Nanobody edits against the MGS-like domain of carbamoyl phosphate synthase

The target is the MGS-like domain of the carbamoyl phosphate synthase large chain from Macrococcus caseolyticus.

Target, numbered sequentially: LQVKDHGTVLITVADKDKAEALGLAKRFHEVGYRIMATSGTAKLLKENDIPVVEVSKIGNEFNLLDVIRDGHVQIVINTMTKGKQIERDGFQIRRDSVDNGVPCLTSLDTARALLEVIESMTFNMNQM

Starting nanobody, numbered the same way: EVQLVESGGGLVQAGGSLRLSCVASGIIDIGYAMAWYRQPPGNERDWVATIIRNIKLYADSVKGRFTVSRDNAKNTLYLQMNSLEPEDTATYYCWDELNEIWGQGTLVTVSS

Here is the predicted structure of the unmutated complex.
């Protein structure tokens, strides 16, 4: 996977993960990524002055699956919450991400590790 | 239905090497992340390494010593473990992110 300039990361995470996800979102923004998020995550980011575009959850028109399918998202971070509907939604997010060539990370540890690689590459590019 | 079977664990001296395998039954899309986790005795499972397509990601404690790889034709995930330390002693688990399925685990014991 090549690191893409000026891409978009879609963040939809469980409530327990939102504090750590905030830190990751800030770092993604600092290296040049646009941030999209579902309502709860988007609210937290807005409260912390991180620019974010809110996307609707599955089940509403023009939801996060539509954004993935349209090819505008380069990275999906989706941590799982318990519950039958949320479990099915998580599977659909992962399936659509794979079908559209978008990496979908379900662990914040993995997301942090990927971000560290991206930060290293962005720093080298910015040394021009 | 996907099932994961790990193998390759065993007893090894510190400084030694082991290669773990995780064979998936059924169809696995290579675009999904697959990962290795480990559970030291009496502790929680810790993330070790993830492969997503051609990107390989590692926990800090194993960088430079472990290498994850995948043979898509054989539906097999590998973990090459070099320069093993007693702290690497754990049951190692394979994880399929899409299906949320764990393997049964393979024990690695690193002696002093």
């Amino acid at each position: 996977l090549q690191v893409k300039d000026h891409g978009t990361v879609l963040i939809t995470v469980a409530d327990k993960d939102k504090a750590e996800a905030l830190g990751l979102a800030k770092r993604f923004h600092e290296v040049g990524y646009r941030i999209m998020a579902t309502s709860g995550t988007a609210k937290l980011l807005k409260e912390n002055d991180i620019p974010v575009v809110e996307v609707s959850k599955i089940g509403n028109e023009f939801n996060l699956l539509d954004v993935i399918r349209d090819g505008h998202v380069q990275i999906v971070i989706n941590t799982m919450t318990k519950g039958k509907q949320i479990e099915r939604d998580g599977f659909q997010i992962r399936r659509d991400s794979v079908d559209n060539g978008v990496p979908c990370l379900t662990s914040l540890d993995t997301a942090r590790a990927l971000l560290e690689v991206i930060e290293s590459m962005t720093f080298n590019m910015n040394q021009m | 239905e996907v099932q994961l079977v790990e193998s390759g664990g065993g007893l090894v001296q510190a400084g030694g090497s082991l290669r773990l395998s995780c064979v998936a039954s059924g169809i696995i899309d290579i675009g999904y992340a697959m990962a290795w986790y480990r559970q030291p005795p009496g502790n929680e499972r810790d993330w070790v390494a993830t492969i997503i397509r051609n990107i390989k990601l590692y926990a800090d404690s194993v960088k430079g010593r472990f290498t994850v790889s995948r043979d898509n034709a054989k539906n097999t995930l590998y973990l090459q473990m070099n320069s093993l330390e007693p702290e690497d002693t754990a049951t190692y688990y394979c994880w399929d992110e899409l299906n949320e399925i764990w393997g049964q685990g393979t024990l690695v014991t690193v002696s002093s």

Every structure here was modelled, and every verdict on binding was drawn from those models; nothing was measured.

1. The first mutant carried T50F + I55W + E97Y, with the starting design as the reference. Thr50 and Ile55 sit in CDR2 and Glu97 in CDR3. The reference had no dependable modelled placement on the target, so what these residues touched was unknown. Predicted affinity decreased, and the reference stayed as it was. The mutant's placement was equally unsure. All three edits brought in large aromatic rings, but no contacts were available to explain the loss.

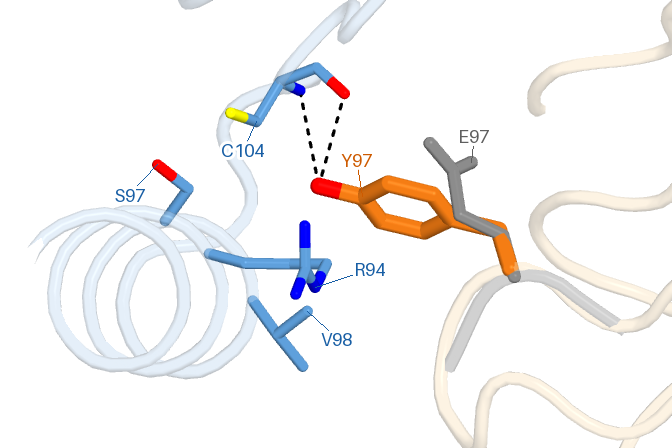
Close-up of E97Y near the target's Arg94, Ser97, Val98 and Cys104, with the old side chain gray, the new one orange and target residues blue. Dashes in these pictures mark polar contacts in a single prediction; a bond that most other predictions lack is treated as absent in the text.

2. L57K + E97G changed one residue in CDR2 and one in CDR3. Leu57 gave way to a long, positively charged side chain, and Glu97 to no side chain at all. The old contacts were again unknown. The modelled interface deteriorated, so neither edit was kept. With no reliable placement before or after, the cause stayed open, and the two edits could not be told apart.

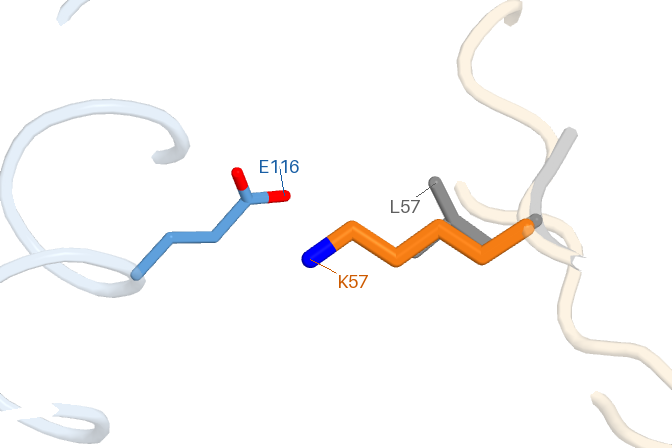
Close-up of L57K near the target's Glu116.

3. E97D + E100L altered two CDR3 positions in the starting design. The first kept the acid on a shorter side chain; the second replaced an acid with a nonpolar residue. Neither glutamate had known contacts. Predicted affinity increased, and the mutant became the reference. Its placement was now dependable. The side chain of Asp97 hydrogen-bonded to both the backbone and the side chain of the target's Thr106 and lay against that residue, while its backbone hydrogen-bonded to Arg94. Leu100 rested on Arg94 and Thr106, where a nonpolar side chain may have suited the contact better than a charged one. The gain belongs to the pair.

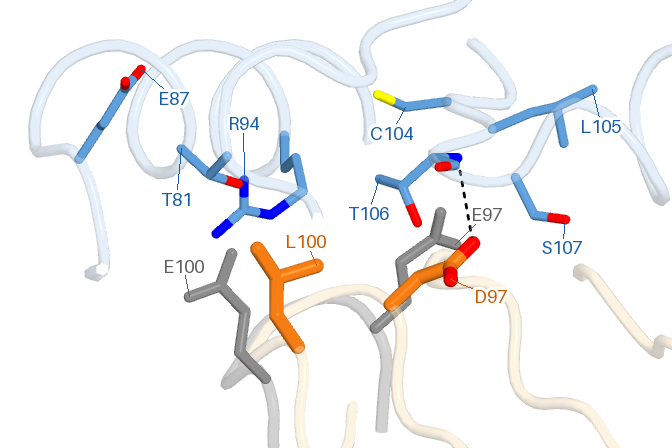
Close-up of E97D + E100L near the target's Arg94, Cys104, Leu105 and Thr106.

4. Y32M + D97Y paired a CDR1 edit with a CDR3 edit. In the reference, Tyr32 hydrogen-bonded to the target's Arg95 and lay against Arg95 and Val98; Asp97 held Thr106 and Arg94 as described above. Predicted affinity decreased sharply, and the reference was retained. The mutant had no trustworthy placement, so its new contacts are unknown. One likely factor is that tyrosine at 97 lacks the compact acidic group that had bonded to Thr106.

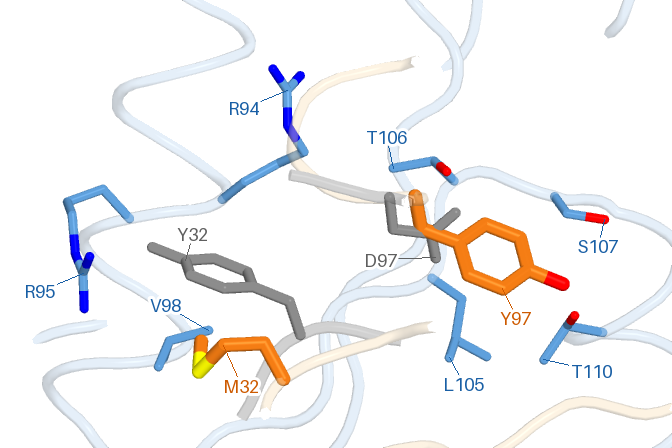
Close-up of Y32M + D97Y near the target's Arg94, Arg95, Val98 and Thr106, with the mutant laid onto the earlier pose.

5. Y32L + T50F + D97S touched all three CDRs. Tyr32 and Asp97 had the contacts just given, and Thr50 hydrogen-bonded to the target's Thr110 and sat against it. The modelled interface deteriorated badly, and none of the edits was carried forward. No new contacts could be read. Phenylalanine's side chain cannot hydrogen-bond to Thr110 as threonine's did, which may be part of the cost, though three changes came together.

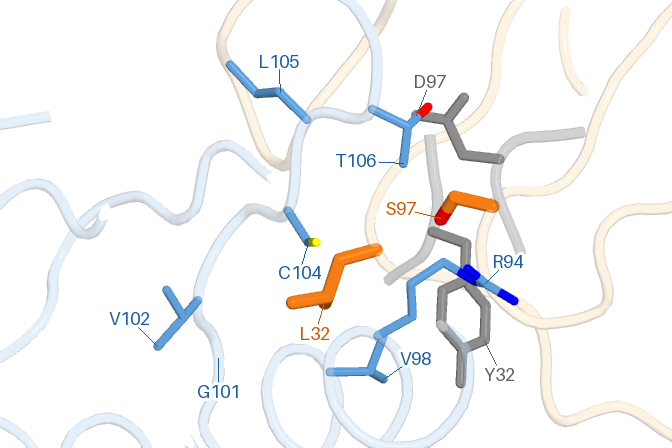
Close-up of Y32L + D97S near the target's Arg94, Val98, Leu105 and Thr106.

6. T50I + R53H fell entirely within CDR2. Thr50 had its hydrogen bond to Thr110, while Arg53 made only light contact with the target's Val98 and Gly101. There was a large drop in predicted affinity, and the reference did not change. The mutant's placement was unreliable. Isoleucine fills space but has no hydroxyl for Thr110, a plausible reason for the loss; the share owed to His53 is unknown.

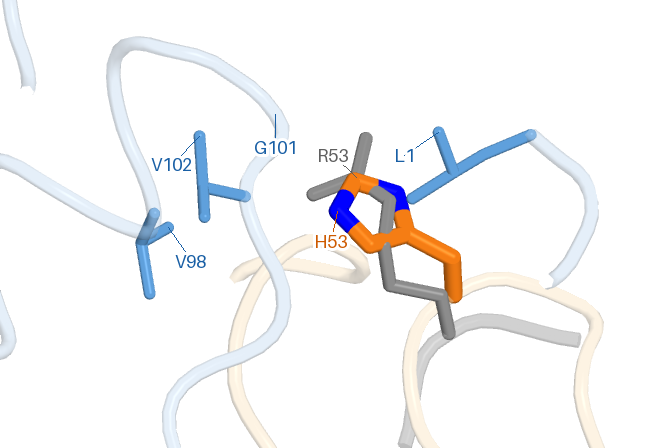
Close-up of R53H near the target's Leu1, Val98, Gly101 and Val102.

7. I52L + N99Y joined a subtle CDR2 change to a larger one in CDR3. Ile52 lay against the target's Pro103, and Asn99 only grazed Phe91. The modelled interface improved, and both edits entered the reference. Leu52 stayed against Pro103, and Tyr99 now rested on Phe91, a pairing of aromatic rings that may have helped. The unchanged Arg53 also gained a side-chain hydrogen bond to the backbone of Gly101 and closer contact with that residue. Neither edit was tested alone.

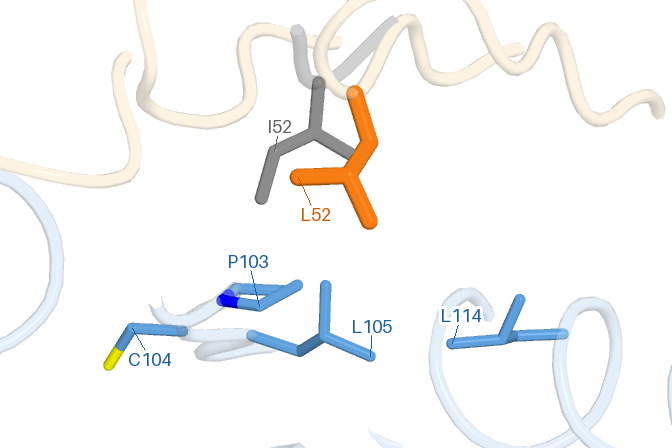
Close-up of I52L near the target's Pro103, Cys104, Leu105 and Leu114.

8. A33P + L98F placed a rigid residue in CDR1 and a larger, aromatic one in CDR3. Ala33 had no lasting contact; Leu98 lay on the target's Phe91, Arg94 and Arg95, and its backbone hydrogen-bonded to Arg94. Predicted affinity decreased, leaving the reference in place. Phe98 kept those contacts and added the target's Val98, Pro33 lightly met Cys104 and Leu105, and Tyr32 reached Arg94. In exchange, Arg53 lost its packing with Gly101, Asp97 its backbone bond to Arg94, and Tyr99 its contact with Phe91. This mixed exchange does not settle the cause, though proline's rigidity may have contributed.

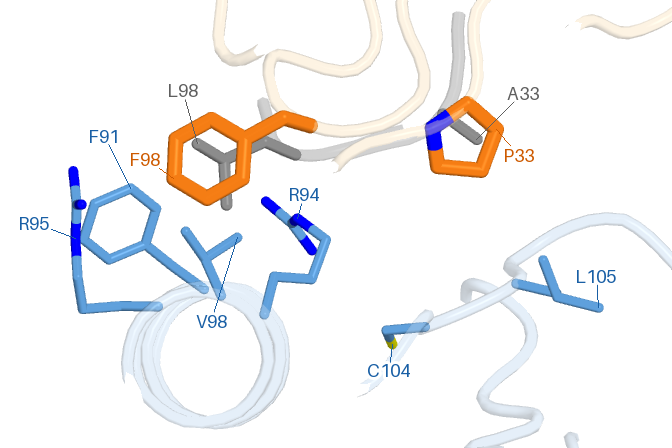
Close-up of A33P + L98F near the target's Phe91, Arg94, Arg95 and Val98.

9. D29Q + G31K + L52W changed two CDR1 residues and one in CDR2. Asp29 formed a salt bridge with the target's Arg95 and lay against Val98, although the target's like-charged Asp99 was nearby. Gly31 brushed Val98, and Leu52 covered Pro103. The modelled interface deteriorated severely, and all three edits were dropped. The new arrangement could not be trusted. Glutamine is uncharged and cannot replace the salt bridge, which probably mattered, but Lys31 and Trp52 may also have done harm.

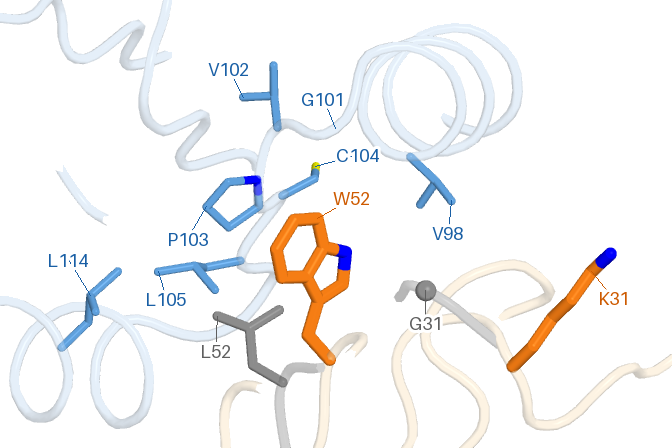
Close-up of G31K + L52W near the target's Val98, Gly101, Pro103 and Leu105.

10. Y99D + L100N made two neighboring CDR3 residues more polar. Tyr99 rested on the target's Phe91, and Leu100 on Arg94 and Thr106. Predicted affinity fell a long way, so the reference held. No dependable contacts replaced the old ones. Both edits exchanged a side chain suited to nonpolar contact for a smaller polar or charged one, a likely reason for the loss, with the blame undivided.

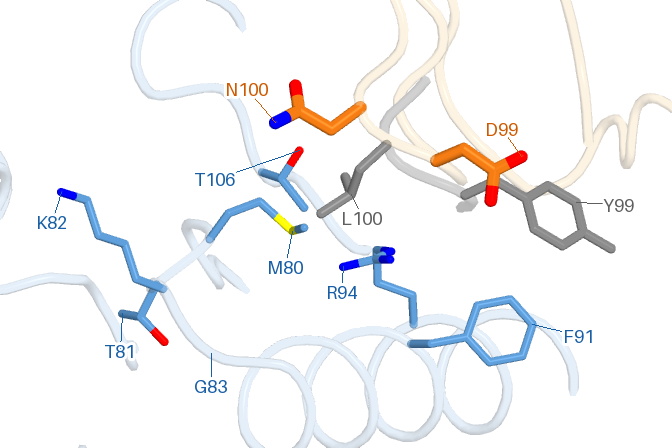
Close-up of Y99D + L100N near the target's Met80, Phe91, Arg94 and Thr106.

11. D97H + L98E + Y99M rewrote three consecutive CDR3 residues. Asp97 was bonded to Thr106 and Arg94, Leu98 lay over Phe91, Arg94 and Arg95, and Tyr99 met Phe91. The result was a steep decrease in predicted affinity, and the reference was unchanged. The mutant's contacts could not be established. Histidine lacks aspartate's acidic group, so the bonding to Thr106 was probably disturbed, but the other two edits may have weighed as much.

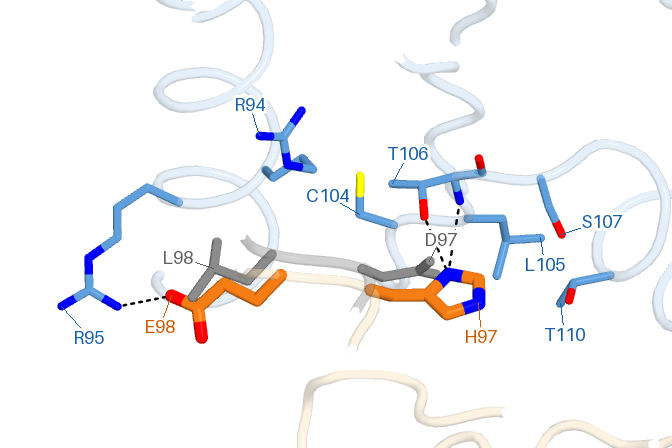
Close-up of D97H + L98E near the target's Arg94, Arg95, Leu105 and Thr106.

12. G31M + D97L put nonpolar side chains into CDR1 and CDR3. Gly31 made slight contact with the target's Val98, whereas Asp97 still had its full set of bonds to Thr106 and Arg94. The modelled interface deteriorated greatly, and neither edit was adopted. No reliable new contacts emerged. Leucine's side chain cannot hydrogen-bond, so it would be expected to lose Asp97's side-chain links to Thr106; the effect of Met31 was not separated.

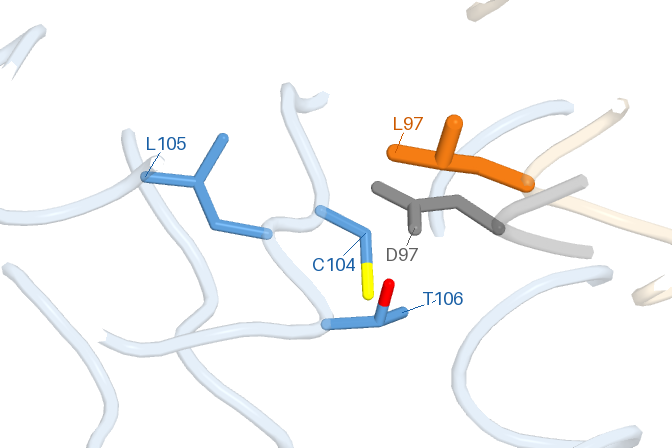
Close-up of D97L near the target's Cys104, Leu105 and Thr106.

13. L57F + L100N combined a CDR2 edit with a CDR3 edit. Leu57 lay against the target's Ala113 and Leu114, and Leu100 against Arg94 and Thr106. Predicted affinity dropped heavily, and the reference remained. The mutant's placement was uncertain. Asn100 had also been present in an earlier mutant that fared badly, and its polar side chain is a poor substitute for leucine in nonpolar packing. Phe57 may have added to the loss.

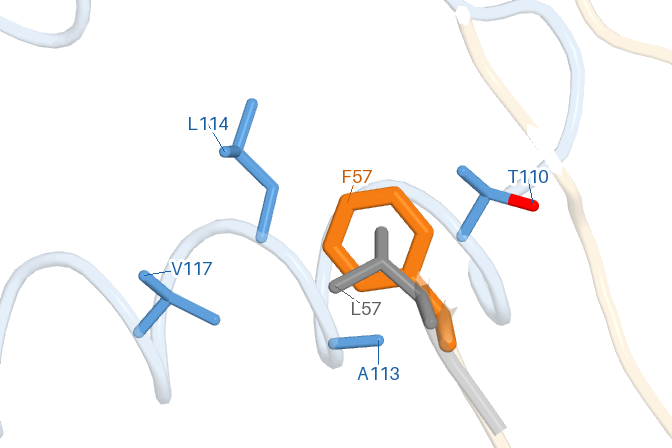
Close-up of L57F near the target's Thr110, Ala113, Leu114 and Val117.

14. Y99F + L100F left two adjacent phenylalanines in CDR3. Tyr99 had been resting on the target's Phe91, and Leu100 on Arg94 and Thr106. The modelled interface deteriorated, though less than in the worst mutants, and the edits were set aside. Phe99 kept its contact with Phe91, and Phe100 added Met80 to Leu100's two partners. Elsewhere, Asp29 lost its salt bridge with Arg95, Tyr37 its hydrogen bond to Ser107, and Asp97 its side-chain bond to the backbone of Thr106. The bulkier residue at 100 may have disturbed these polar links.

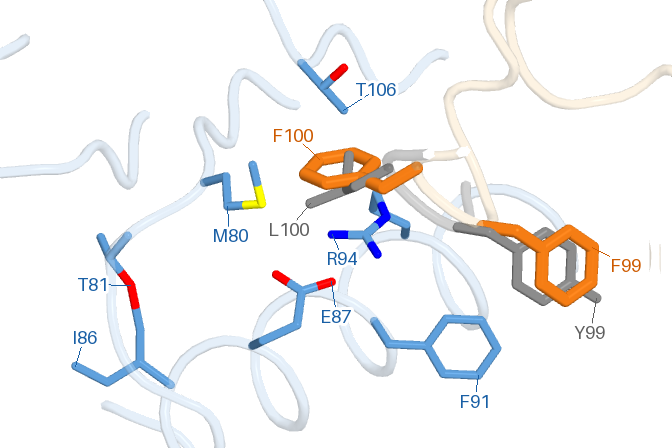
Close-up of Y99F + L100F near the target's Met80, Phe91, Arg94 and Thr106.

15. Y32F + D97P + L100I spanned CDR1 and CDR3. In this reference Tyr32 had only light contact with the target's Val98; Asp97 bonded to Thr106 and Arg94, and Leu100 lay on the same two residues. Predicted affinity decreased sharply, and nothing was carried forward. The new contacts were not dependable. Proline's side chain cannot form hydrogen bonds, a probable cost at 97. Whether isoleucine's different branching also hurt at 100 cannot be told.

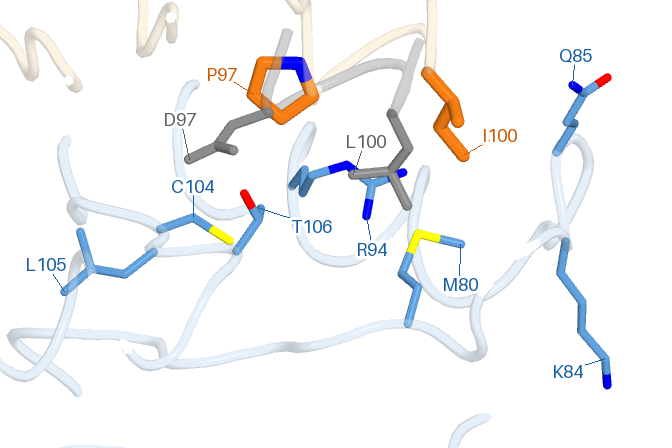
Close-up of D97P + L100I near the target's Arg94, Cys104, Leu105 and Thr106.

16. D29V + Y99T + L100Y altered one CDR1 and two CDR3 residues. Asp29 was paired with the target's Arg95, Tyr99 touched Phe91, and Leu100 covered Arg94 and Thr106. The modelled interface deteriorated by a wide margin, and the reference stood. No firm placement was found for the mutant. Valine carries no charge to pair with Arg95, a likely contributor alongside the two CDR3 changes.

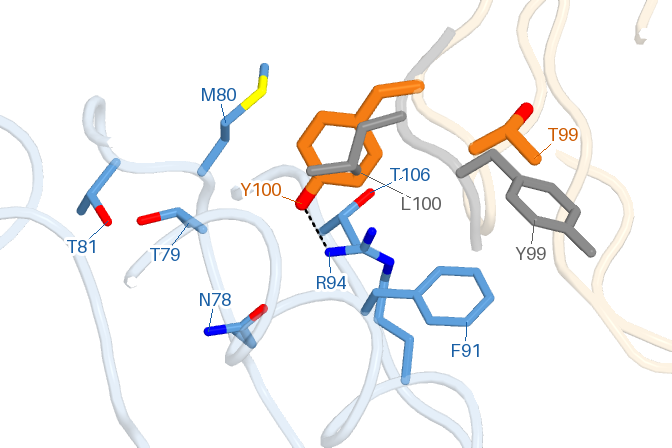
Close-up of Y99T + L100Y near the target's Thr81, Phe91, Arg94 and Thr106.

17. T50V + L100Y changed CDR2 and CDR3 together. Thr50 hydrogen-bonded to the target's Thr110 and sat against it; Leu100 rested on Arg94 and Thr106. There was a severe decrease in predicted affinity, so both edits were abandoned. The mutant's contacts remained unclear. Valine is close to threonine in size but lacks the hydroxyl, which suggests that the bond to Thr110 mattered. Tyr100 was a second possible cause.

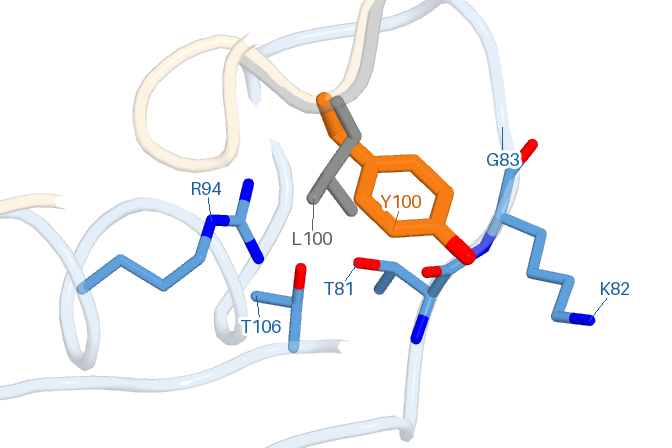
Close-up of L100Y near the target's Thr81, Lys82, Arg94 and Thr106, with the mutant laid onto the earlier pose.

18. Y32A + K56P + L98F made one edit in each CDR. Tyr32 only skimmed the target's Val98, Lys56 had no lasting contact, and Leu98 lay on Phe91, Arg94 and Arg95 with its backbone bonded to Arg94. Predicted affinity increased greatly, and the mutant became the reference. Ala32 kept the light touch on Val98, and Pro56 still met nothing. Phe98 held its partners and added Val98, so its larger aromatic surface may have helped. Yet Asp97 lost its backbone bond to Arg94 and Tyr99 its contact with Phe91, and L98F had been part of a losing mutant before. The contacts do not account for the size of the gain.

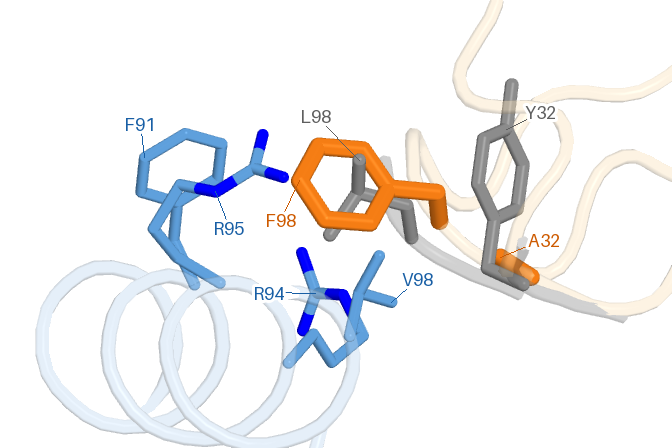
Close-up of Y32A + L98F near the target's Phe91, Arg94, Arg95 and Val98.

19. G31S + L52Y + D97F again involved all three CDRs. Gly31 lightly met the target's Val98; Leu52 now lay against Leu1, Pro103 and Leu105; Asp97 kept its side-chain hydrogen bonds to Thr106. The modelled interface deteriorated drastically, and the reference was kept. The mutant's own contacts could not be read. Phenylalanine's side chain cannot hydrogen-bond to Thr106, a likely part of the loss, with Tyr52 and Ser31 as unresolved partners.

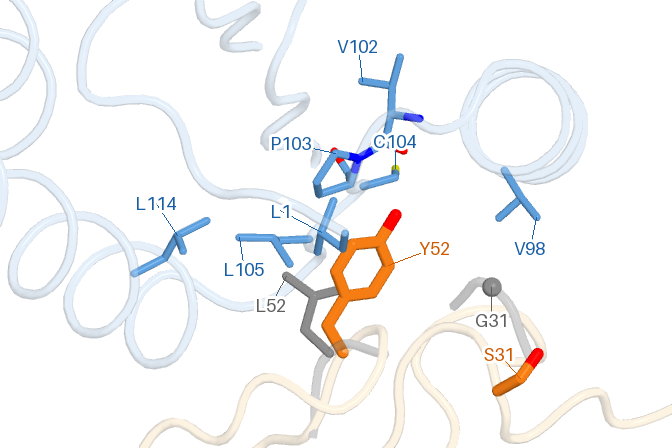
Close-up of G31S + L52Y near the target's Leu1, Val98, Pro103 and Leu105, with the mutant laid onto the earlier pose.

The best design overall was the mutant with Y32A + K56P + L98F, built on E97D + E100L and I52L + N99Y. Its predicted affinity was far above that of the starting nanobody.

Final nanobody: EVQLVESGGGLVQAGGSLRLSCVASGIIDIGAAMAWYRQPPGNERDWVATILRNIPLYADSVKGRFTVSRDNAKNTLYLQMNSLEPEDTATYYCWDDFYLIWGQGTLVTVSS

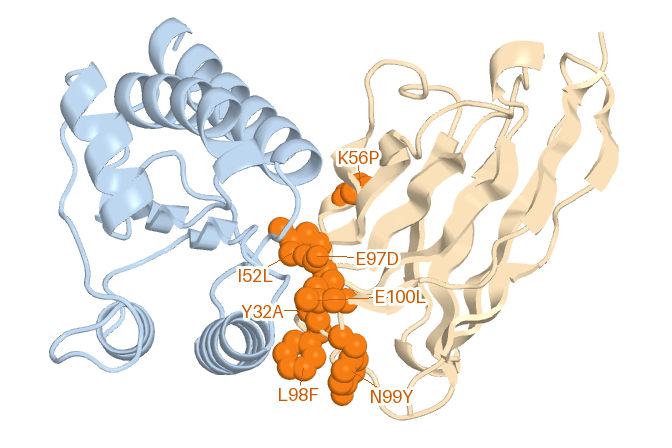
The whole final complex, with the target pale blue, the binder pale orange, and the side chains that differ from the start shown as orange spheres.

What this target wants from a binder

The predictions favor a CDR3 that combines one acid with nonpolar neighbors. At 97, aspartate suits the target's Thr106; tyrosine, serine, histidine, leucine, proline and phenylalanine all appeared in mutants that fell far behind, though always with other edits. At 100, leucine is favored against Arg94 and Thr106. Asparagine, tyrosine and isoleucine accompanied large losses, and phenylalanine a smaller one. At 98, a large nonpolar residue fits over Phe91, Arg94, Arg95 and Val98. Phenylalanine is in the best design but also in one losing mutant, so its value seems to depend on context. Tyr99 is less certain, since its contact with Phe91 is absent from the best model.

In CDR2, the models favor threonine at 50, where a small side chain with a hydroxyl can bond to Thr110, and leucine at 52 and 57, facing Leu1, Pro103 and Leu105 in one case and Ala113 and Leu114 in the other. Larger aromatics at any of these three positions came only with losses. In CDR1, an acid at 29 suits Arg95, while position 32 tolerates alanine.

The changes to avoid are those that remove the acid at 97 or 29, remove the hydroxyl at 50, or put polar or bulkier groups at 100. Because edits were always combined, these remain preferences. The framework was never varied: Trp47 lies usefully against Asp109 and Ala113, while Asp60 sits near the like-charged Glu116, a possible weakness that was left untested.